# Minibinder variants against a bacterial DUF1801 domain-containing protein

Target, a bacterial DUF1801 domain-containing protein: MAEIKTQPHDGDVRTFLSQVENEKRREDAFTILELMEEVTGEEAVMWGESIIGFGSYHYRYASGREGDWMLAGFAPRKQNLSLYIMAGFDDYDDLMSKIGKHKTGKSCLYINKVEDIDLDVLRELVKKSVDHMKATNPDS

Starting minibinder, 70 residues: PTLEEHKAELLRIVRAGPDLPVLFAAAGELMDELLENYDEDSEEDERKMDEFVEFADRLMELFLNDEINQ

The two are predicted to dock like this:
Amino acid sequence: MAEIKTQPHDGDVRTFLSQVENEKRREDAFTILELMEEVTGEEAVMWGESIIGFGSYHYRYASGREGDWMLAGFAPRKQNLSLYIMAGFDDYDDLMSKIGKHKTGKSCLYINKVEDIDLDVLRELVKKSVDHMKATNPDS
Amino acid sequence: PTLEEHKAELLRIVRAGPDLPVLFAAAGELMDELLENYDEDSEEDERKMDEFVEFADRLMELFLNDEINQ
């Protein structure tokens, strides 16, 4: 099996997002792009074929496996949007109770559409997550 | 493909030892395939999404803790 790596690259984020076929999801993706640019102060960067990232940190496992990943990011999907909130959600119960309709995994926030959520709450969540990741990964 | 087939494929990818971005990309793509006609008002679609998300989350946790064996 070939190992596929998803790395940051110079692809044009806005060109990629303009090609999202569903108009509502395309508009939502631009809303998230601008929100994350504003909150992080980072330029958006393509990672692989479909993931947009902001900032980066270096992870290292005890086994010696290491690499780079984004501080925050998102990917438009066929049926929803995946948002990458790397600090996770365990410490943010109040924000999660106010954010609107969503599902969560460890570091993934899944939303069907932007109109389902409160963008001011999302903004605060992204900010807190990025601040946490920078504080716990100072080499970022 | 069934929910169990999608879970099996994600496990196969994780066991190949990819980098972290590949895991996030693979989980998203498999979720897209599983939920092609997702209806947020369908209990079955919600259950499938919840189960896949929970499975992916557990695999991610094992991977990040270096507990996934090749």

The target site combines strands bearing Trp47, Tyr59, Trp69, Tyr84 and Tyr110 with loops bearing Arg65, Arg77, Gln79, Lys103 and Lys106. The binder meets it through helices 2 and 3 and nearby loops. All structures and binding outcomes here are computed, not measured.

Each round alters the incumbent, the best design so far. Changed residues always belong to the binder, and the partners they touch to the target.

1. F24D replaces a helix 2 ring that rests against target Trp69, Tyr84, Met86 and Cys108. The predicted loss is large, and the variant cannot be placed reliably. Burying a carboxylate in this hydrophobic patch is probably costly.

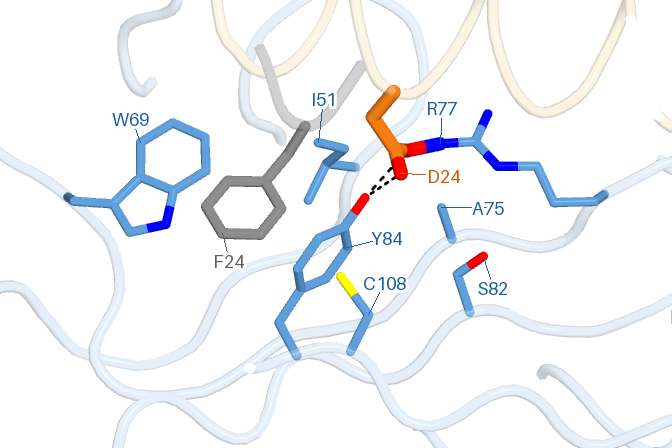
F24D near target Trp69 and Tyr84, with the old side chain gray, the new one orange and target residues blue. These views use one predicted model apiece and draw its polar contacts as dashes; the text follows the consensus of the predictions, so the two can differ.

2. E29Q, L35R and L64V come together. Glu29 grazes target Arg77, Leu35 grazes Gln79, and Leu64 lies against Tyr61 and Lys106. The modelled interaction gets weaker. Arg35 reaches Gln79 but brings positive charge near target Lys103, while Val64 loses Lys106; either could contribute.

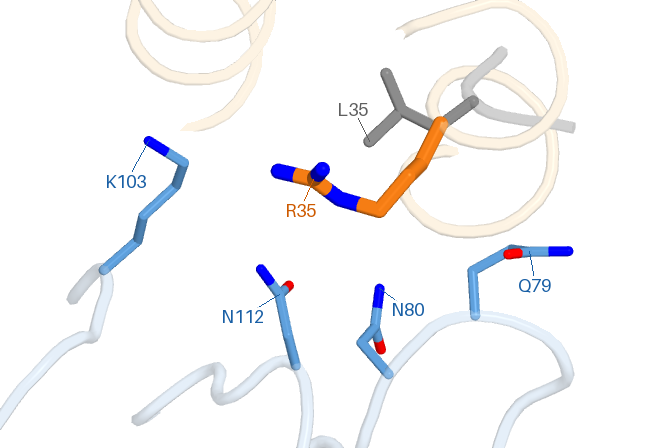
L35R near target Gln79 and Lys103.

3. A25V enlarges a helix 2 residue in light contact with target Thr6, Ile51 and Arg77. Predicted binding is reduced. Val25 sits against Thr6 and Ile51, and binder Pro21 loses target Trp47, but the contacts offer no clear cause.

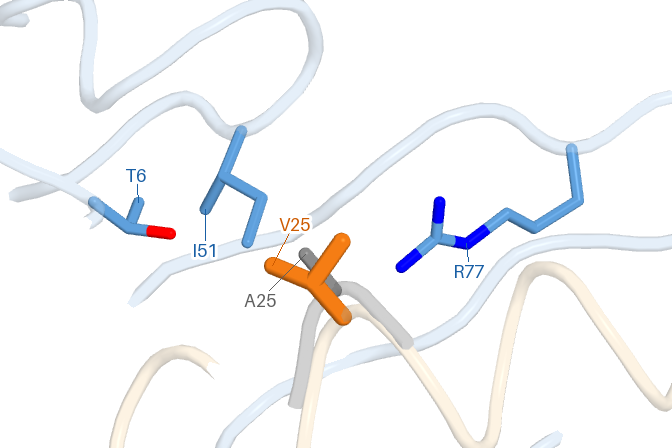
A25V among target Thr6, Ile51 and Arg77.

4. E36Q neutralizes a loop residue whose backbone hydrogen-bonds to target Gln79. Predicted binding is essentially unchanged, and the incumbent stays. Gln36 keeps the backbone bond, suggesting that the charge matters little.

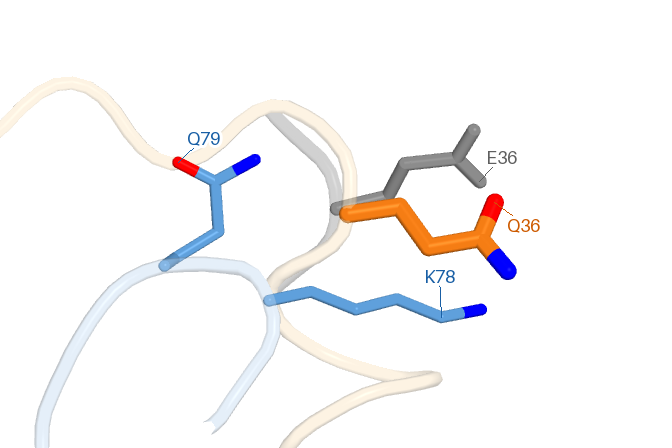
E36Q beside target Lys78 and Gln79.

5. M60Q alters a helix 3 residue with no consistent target partner. The variant is predicted to bind more tightly and becomes the incumbent. Gln60 only brushes target Cys108, so the benefit may be indirect: binder Glu61 now meets target Lys106, and binder Phe63 meets target Tyr59.

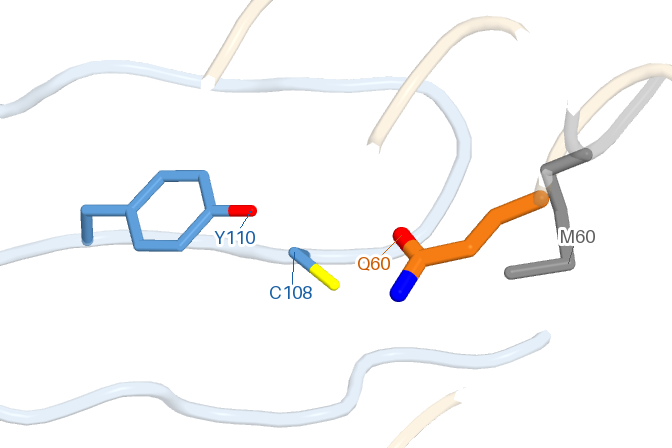
M60Q near target Cys108 and Tyr110.

6. This round combines G28D, L35Q and D57L. Gly28 skims target Arg77, Leu35 bonds through its backbone to Gln79, and Asp57 touches Gly105 and hydrogen-bonds to Tyr110. Predicted binding falls sharply, with no dependable placement. Crowding at position 28 or the loss of polar Asp57 could be responsible, but neither is isolated.

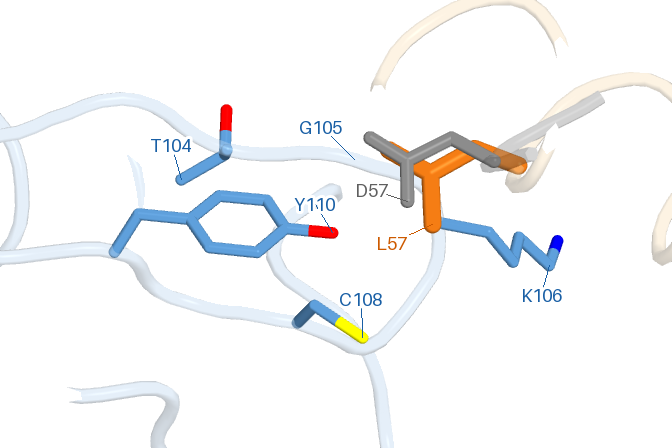
D57L near target Gly105 and Tyr110, with the variant laid onto the earlier design's pose.

7. A25I replaces the alanine now grazing target Ile51 and Arg77. The result is a predicted gain, and the change is kept. Ile25 contacts target Gly48 and the binder shifts, bringing its Pro18 and Asp19 to target Lys5 and Thr6. Since valine did not help, isoleucine's extra reach may matter more than hydrophobicity alone.

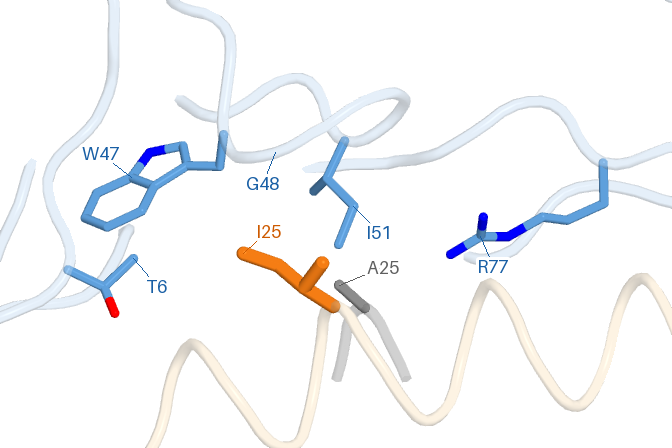
A25I near target Trp47, Gly48 and Ile51.

8. E36P and M49F are paired. Glu36 touches target Lys78 and bonds to Gln79, while Met49, on helix 3, lies against Lys103 and Tyr110. The modelled interaction gets stronger, and both carry forward. Pro36 makes little contact, but Phe49 keeps methionine's partners and adds Gln79 and Asn80. The broad ring plausibly covers this surface better, though proline may also help by stiffening the loop.

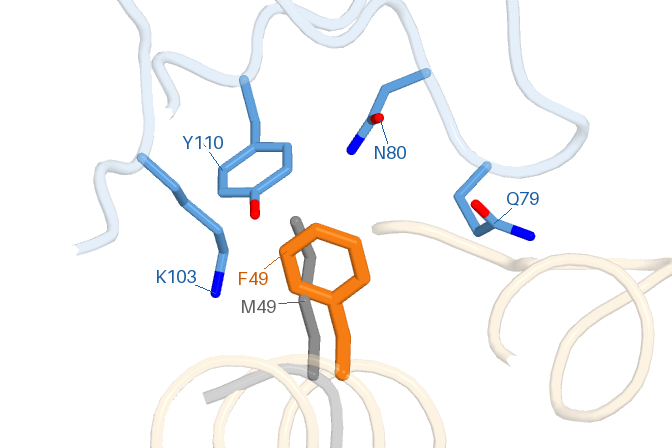
M49F among target Gln79, Asn80, Lys103 and Tyr110.

9. F49I removes the ring spanning target Gln79, Asn80, Lys103 and Tyr110. This variant is predicted to bind more weakly. Ile49 hardly reaches Lys103, and binder Met31, Asp32 and Leu35 lose hydrogen bonds to target Gln79. The ring therefore seems to support neighbouring polar contacts as well as making its own.

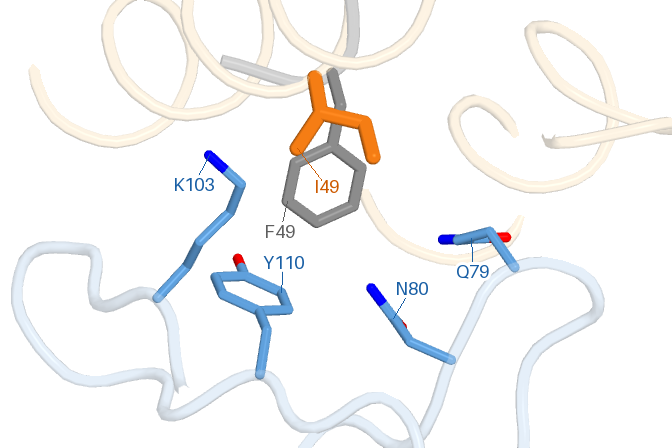
F49I near target Gln79, Lys103 and Tyr110.

10. G28S, L35F and N65R are applied together. Gly28 and Asn65 lightly touch target Arg77 and Ser63, respectively, and the Leu35 backbone bonds to Gln79. A large predicted loss follows. Ser28 meets Ile51 and hydrogen-bonds to Arg77, Phe35 loses the Gln79 bond, and the new arginine finds no steady partner. As in round 6, position 28 may lack room, but position 35 changes both times too.

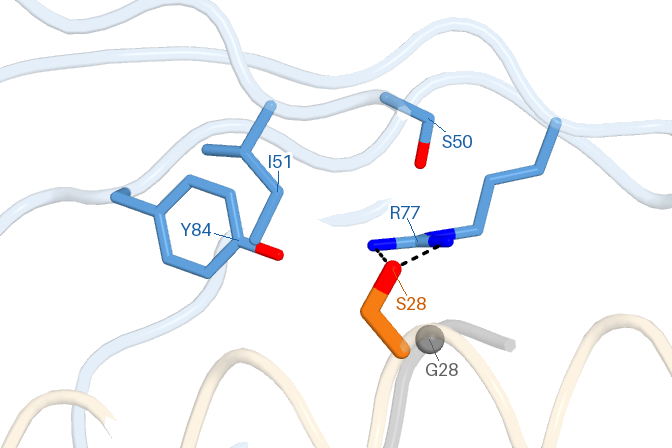
G28S near target Ile51 and Arg77.

11. E40H replaces a loop glutamate that forms a salt bridge with target Lys101 and a hydrogen bond with Asn112. Predicted binding holds about level, so Glu40 stays. His40 keeps Asn112 and bonds to the Gln79 backbone, perhaps offsetting the missing salt bridge.

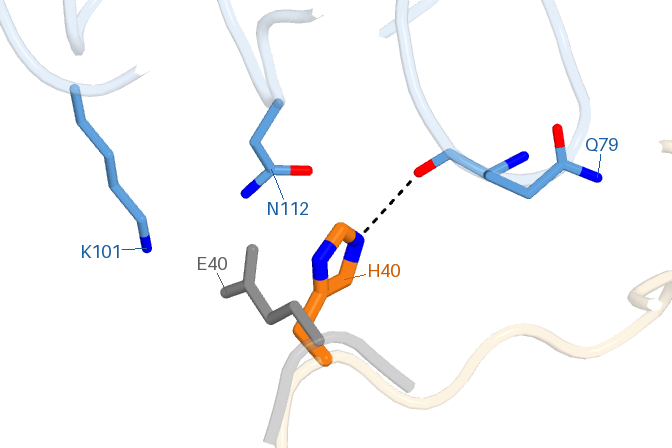
E40H among target Gln79, Lys101 and Asn112.

12. F24M puts a flexible chain where the ring meets target Trp69, Tyr84, Met86 and Cys108. The modelled interaction weakens. Met24 retains all but Cys108. Its milder penalty compared with aspartate suggests that hydrophobicity supplies part of what this patch needs, and the ring's shape adds more.

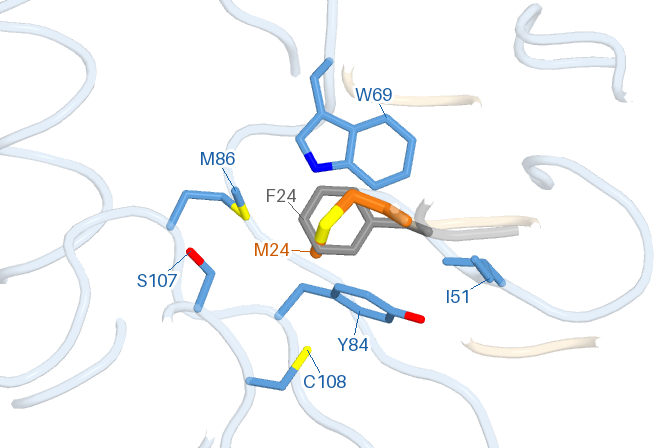
F24M among target Trp69, Tyr84, Met86 and Cys108.

13. The changes are L20G, D57N and F63V. Leu20 lies against target Tyr59, Asp57 against Gly105 and Lys106, and Phe63 against Arg65. Predicted binding is greatly reduced. Asn57 preserves aspartate's contacts, whereas Gly20 and Val63 both switch to target Tyr61. Glycine removes a hydrophobic side chain and can loosen a helix, making L20G a plausible but unproven cause.

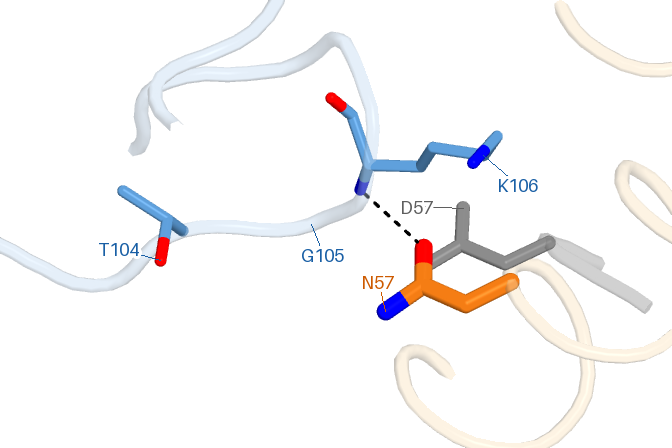
D57N beside target Thr104, Gly105 and Lys106.

14. P18W, V53K and D57R alter residues touching target Glu3, Ile4 and Lys5 (Pro18), Tyr110 (Val53), and Gly105 and Lys106 (Asp57). The outcome is a predicted loss. Trp18 moves to Arg65, Lys53 adds a bond to the Thr104 backbone, and Arg57 loses the bond to the Lys106 backbone. Added positive charge may suit this lysine-rich target loop poorly.

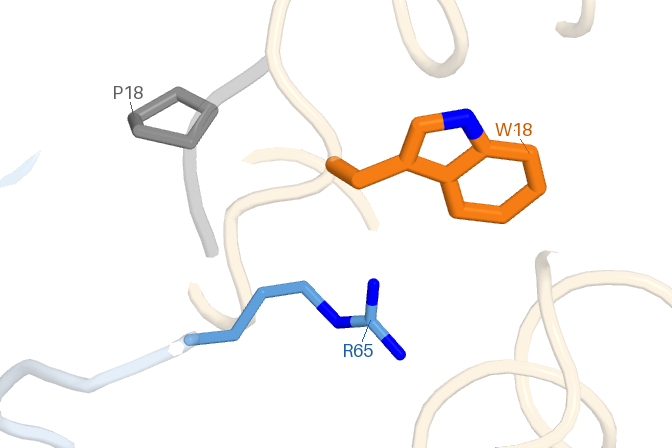
P18W beside target Arg65, with the old binder laid onto the new pose.

15. I25F and P36W introduce aromatics where Ile25 contacts target Trp47 and Gly48 and Pro36 grazes Lys78. The pair is predicted to weaken binding. Phe25 adds Ile4, Thr6, Ile51 and Trp69, and the Trp36 backbone bonds to Gln79, but the binder shifts. The extra bulk may compromise the overall fit despite the wider contact.

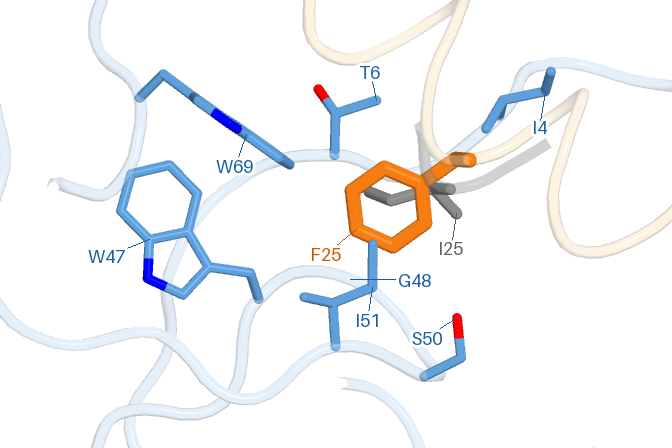
I25F among target Ile4, Trp47, Ile51 and Trp69.

16. D19E, F24S and N65D come as a set. Asp19 touches target Lys5 and hydrogen-bonds to Thr6, Phe24 occupies the Trp69 patch, and Asn65 brushes Ser63. The modelled interaction gets much weaker, and no trustworthy bound arrangement emerges. Losing Phe24 is the likeliest cause given round 1, although the other changes may contribute.

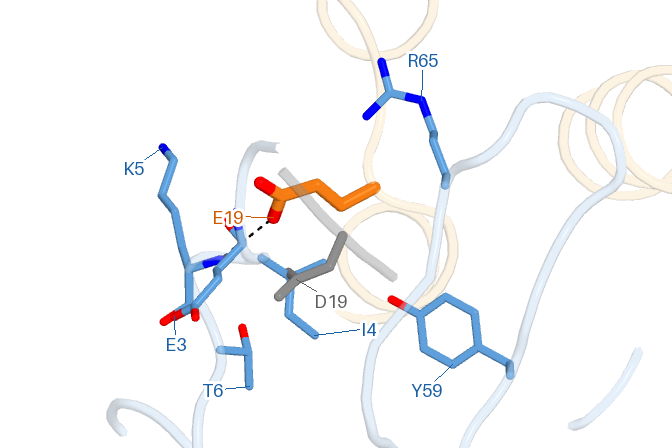
D19E near target Lys5, Thr6 and Tyr59.

17. P18N and D57Y replace the proline beside target Glu3, Ile4 and Lys5 and the aspartate bonded to the Lys106 backbone. Predicted binding is reduced. Asn18 hydrogen-bonds to Arg65 instead, while Tyr57 stays against Gly105 and Lys106 without the bond. That missing bond or a more flexible binder loop could account for the result.

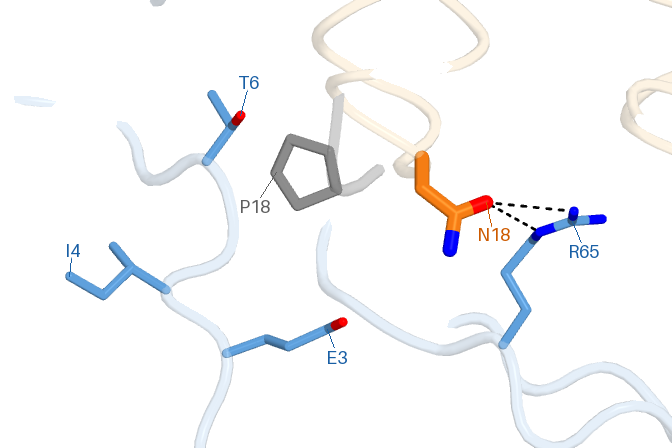
P18N near target Glu3, Ile4 and Arg65.

18. P21W enlarges a helix 2 residue nestled among target Thr6, Trp47 and Trp69. The variant is predicted to bind far more weakly. Trp21 keeps Thr6 and Trp69 but not Trp47, and the preceding binder loop loses contacts with target Glu3 and Lys5. The indole is probably too large for proline's niche.

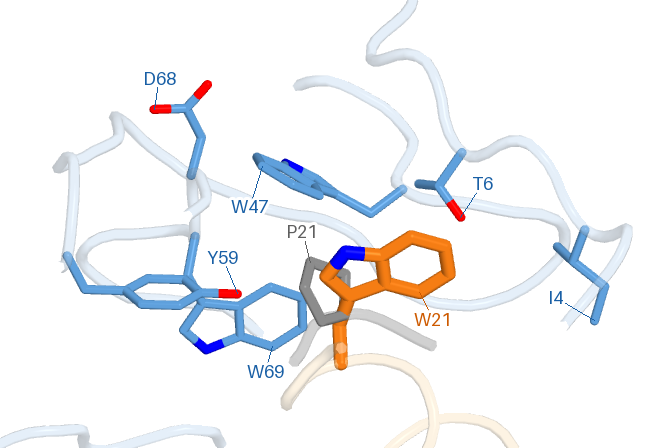
P21W among target Thr6, Trp47 and Trp69.

19. E46S, F63V and L64E all fall on helix 3. Glu46 forms a salt bridge with target Lys103, Phe63 contacts Arg65, and Leu64 meets Tyr59, Tyr61 and Ser63. Predicted binding is improved, and all three are kept. Ser46 hydrogen-bonds to Lys103, Val63 makes only light contact, and Glu64 rests on Tyr61. Elsewhere, binder Ile13, Pro18 and Leu20 gain contacts with target Met1, Arg65 and Trp69, respectively. This repacking may explain the gain, but no single change can be credited.

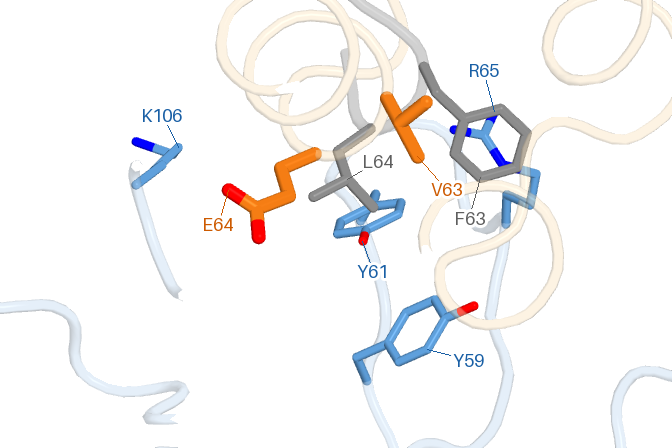
L64E and F63V near target Tyr59, Tyr61, Arg65 and Lys106.

The best design overall carries A25I, E36P, E46S, M49F, M60Q, F63V and L64E. It is predicted to bind far more tightly than the start, with a confidently modelled interface.

Its sequence: PTLEEHKAELLRIVRAGPDLPVLFIAAGELMDELLPNYDEDSEEDSRKFDEFVEFADRLQELVENDEINQ

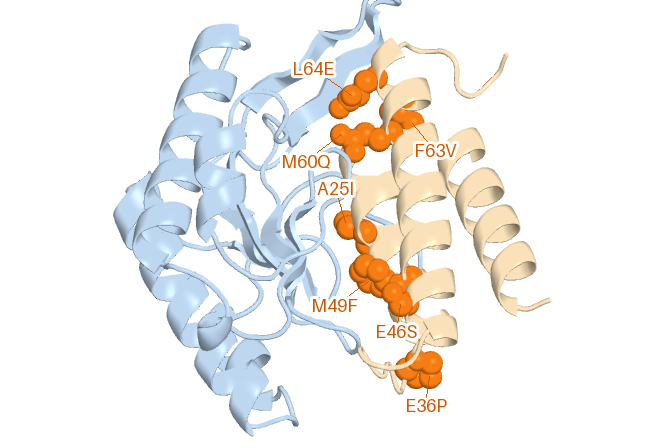
The whole final complex, with the target pale blue, the binder pale orange and side chains that differ from the start as orange spheres.

The predictions favor a binder with two aromatic anchors: Phe24 against target Trp69, Tyr84, Met86 and Cys108, and Phe49 across target Gln79, Asn80, Lys103 and Tyr110. Near the first, size appears critical. Binder position 21 favors compact proline over tryptophan, and position 25 does best with isoleucine. Binder Leu20 and Gly28 are sensible to retain, though they were changed only in combinations.

Around these anchors, the favored design presents polar groups to the target's basic loops. Binder Asp32, Glu40 and Asp50 pair with target Arg77, Lys101 and Lys103, although histidine serves about as well at position 40. Binder Asp57 bonds to the target Lys106 backbone, and Gln60, preferred over methionine, bonds to target Ser107.

The predictions argue against polar residues at binder position 24, bulk at 21 and trading either anchor ring for a non-aromatic chain. More tentatively, they also disfavor added positive charge near target Lys103 and Lys106.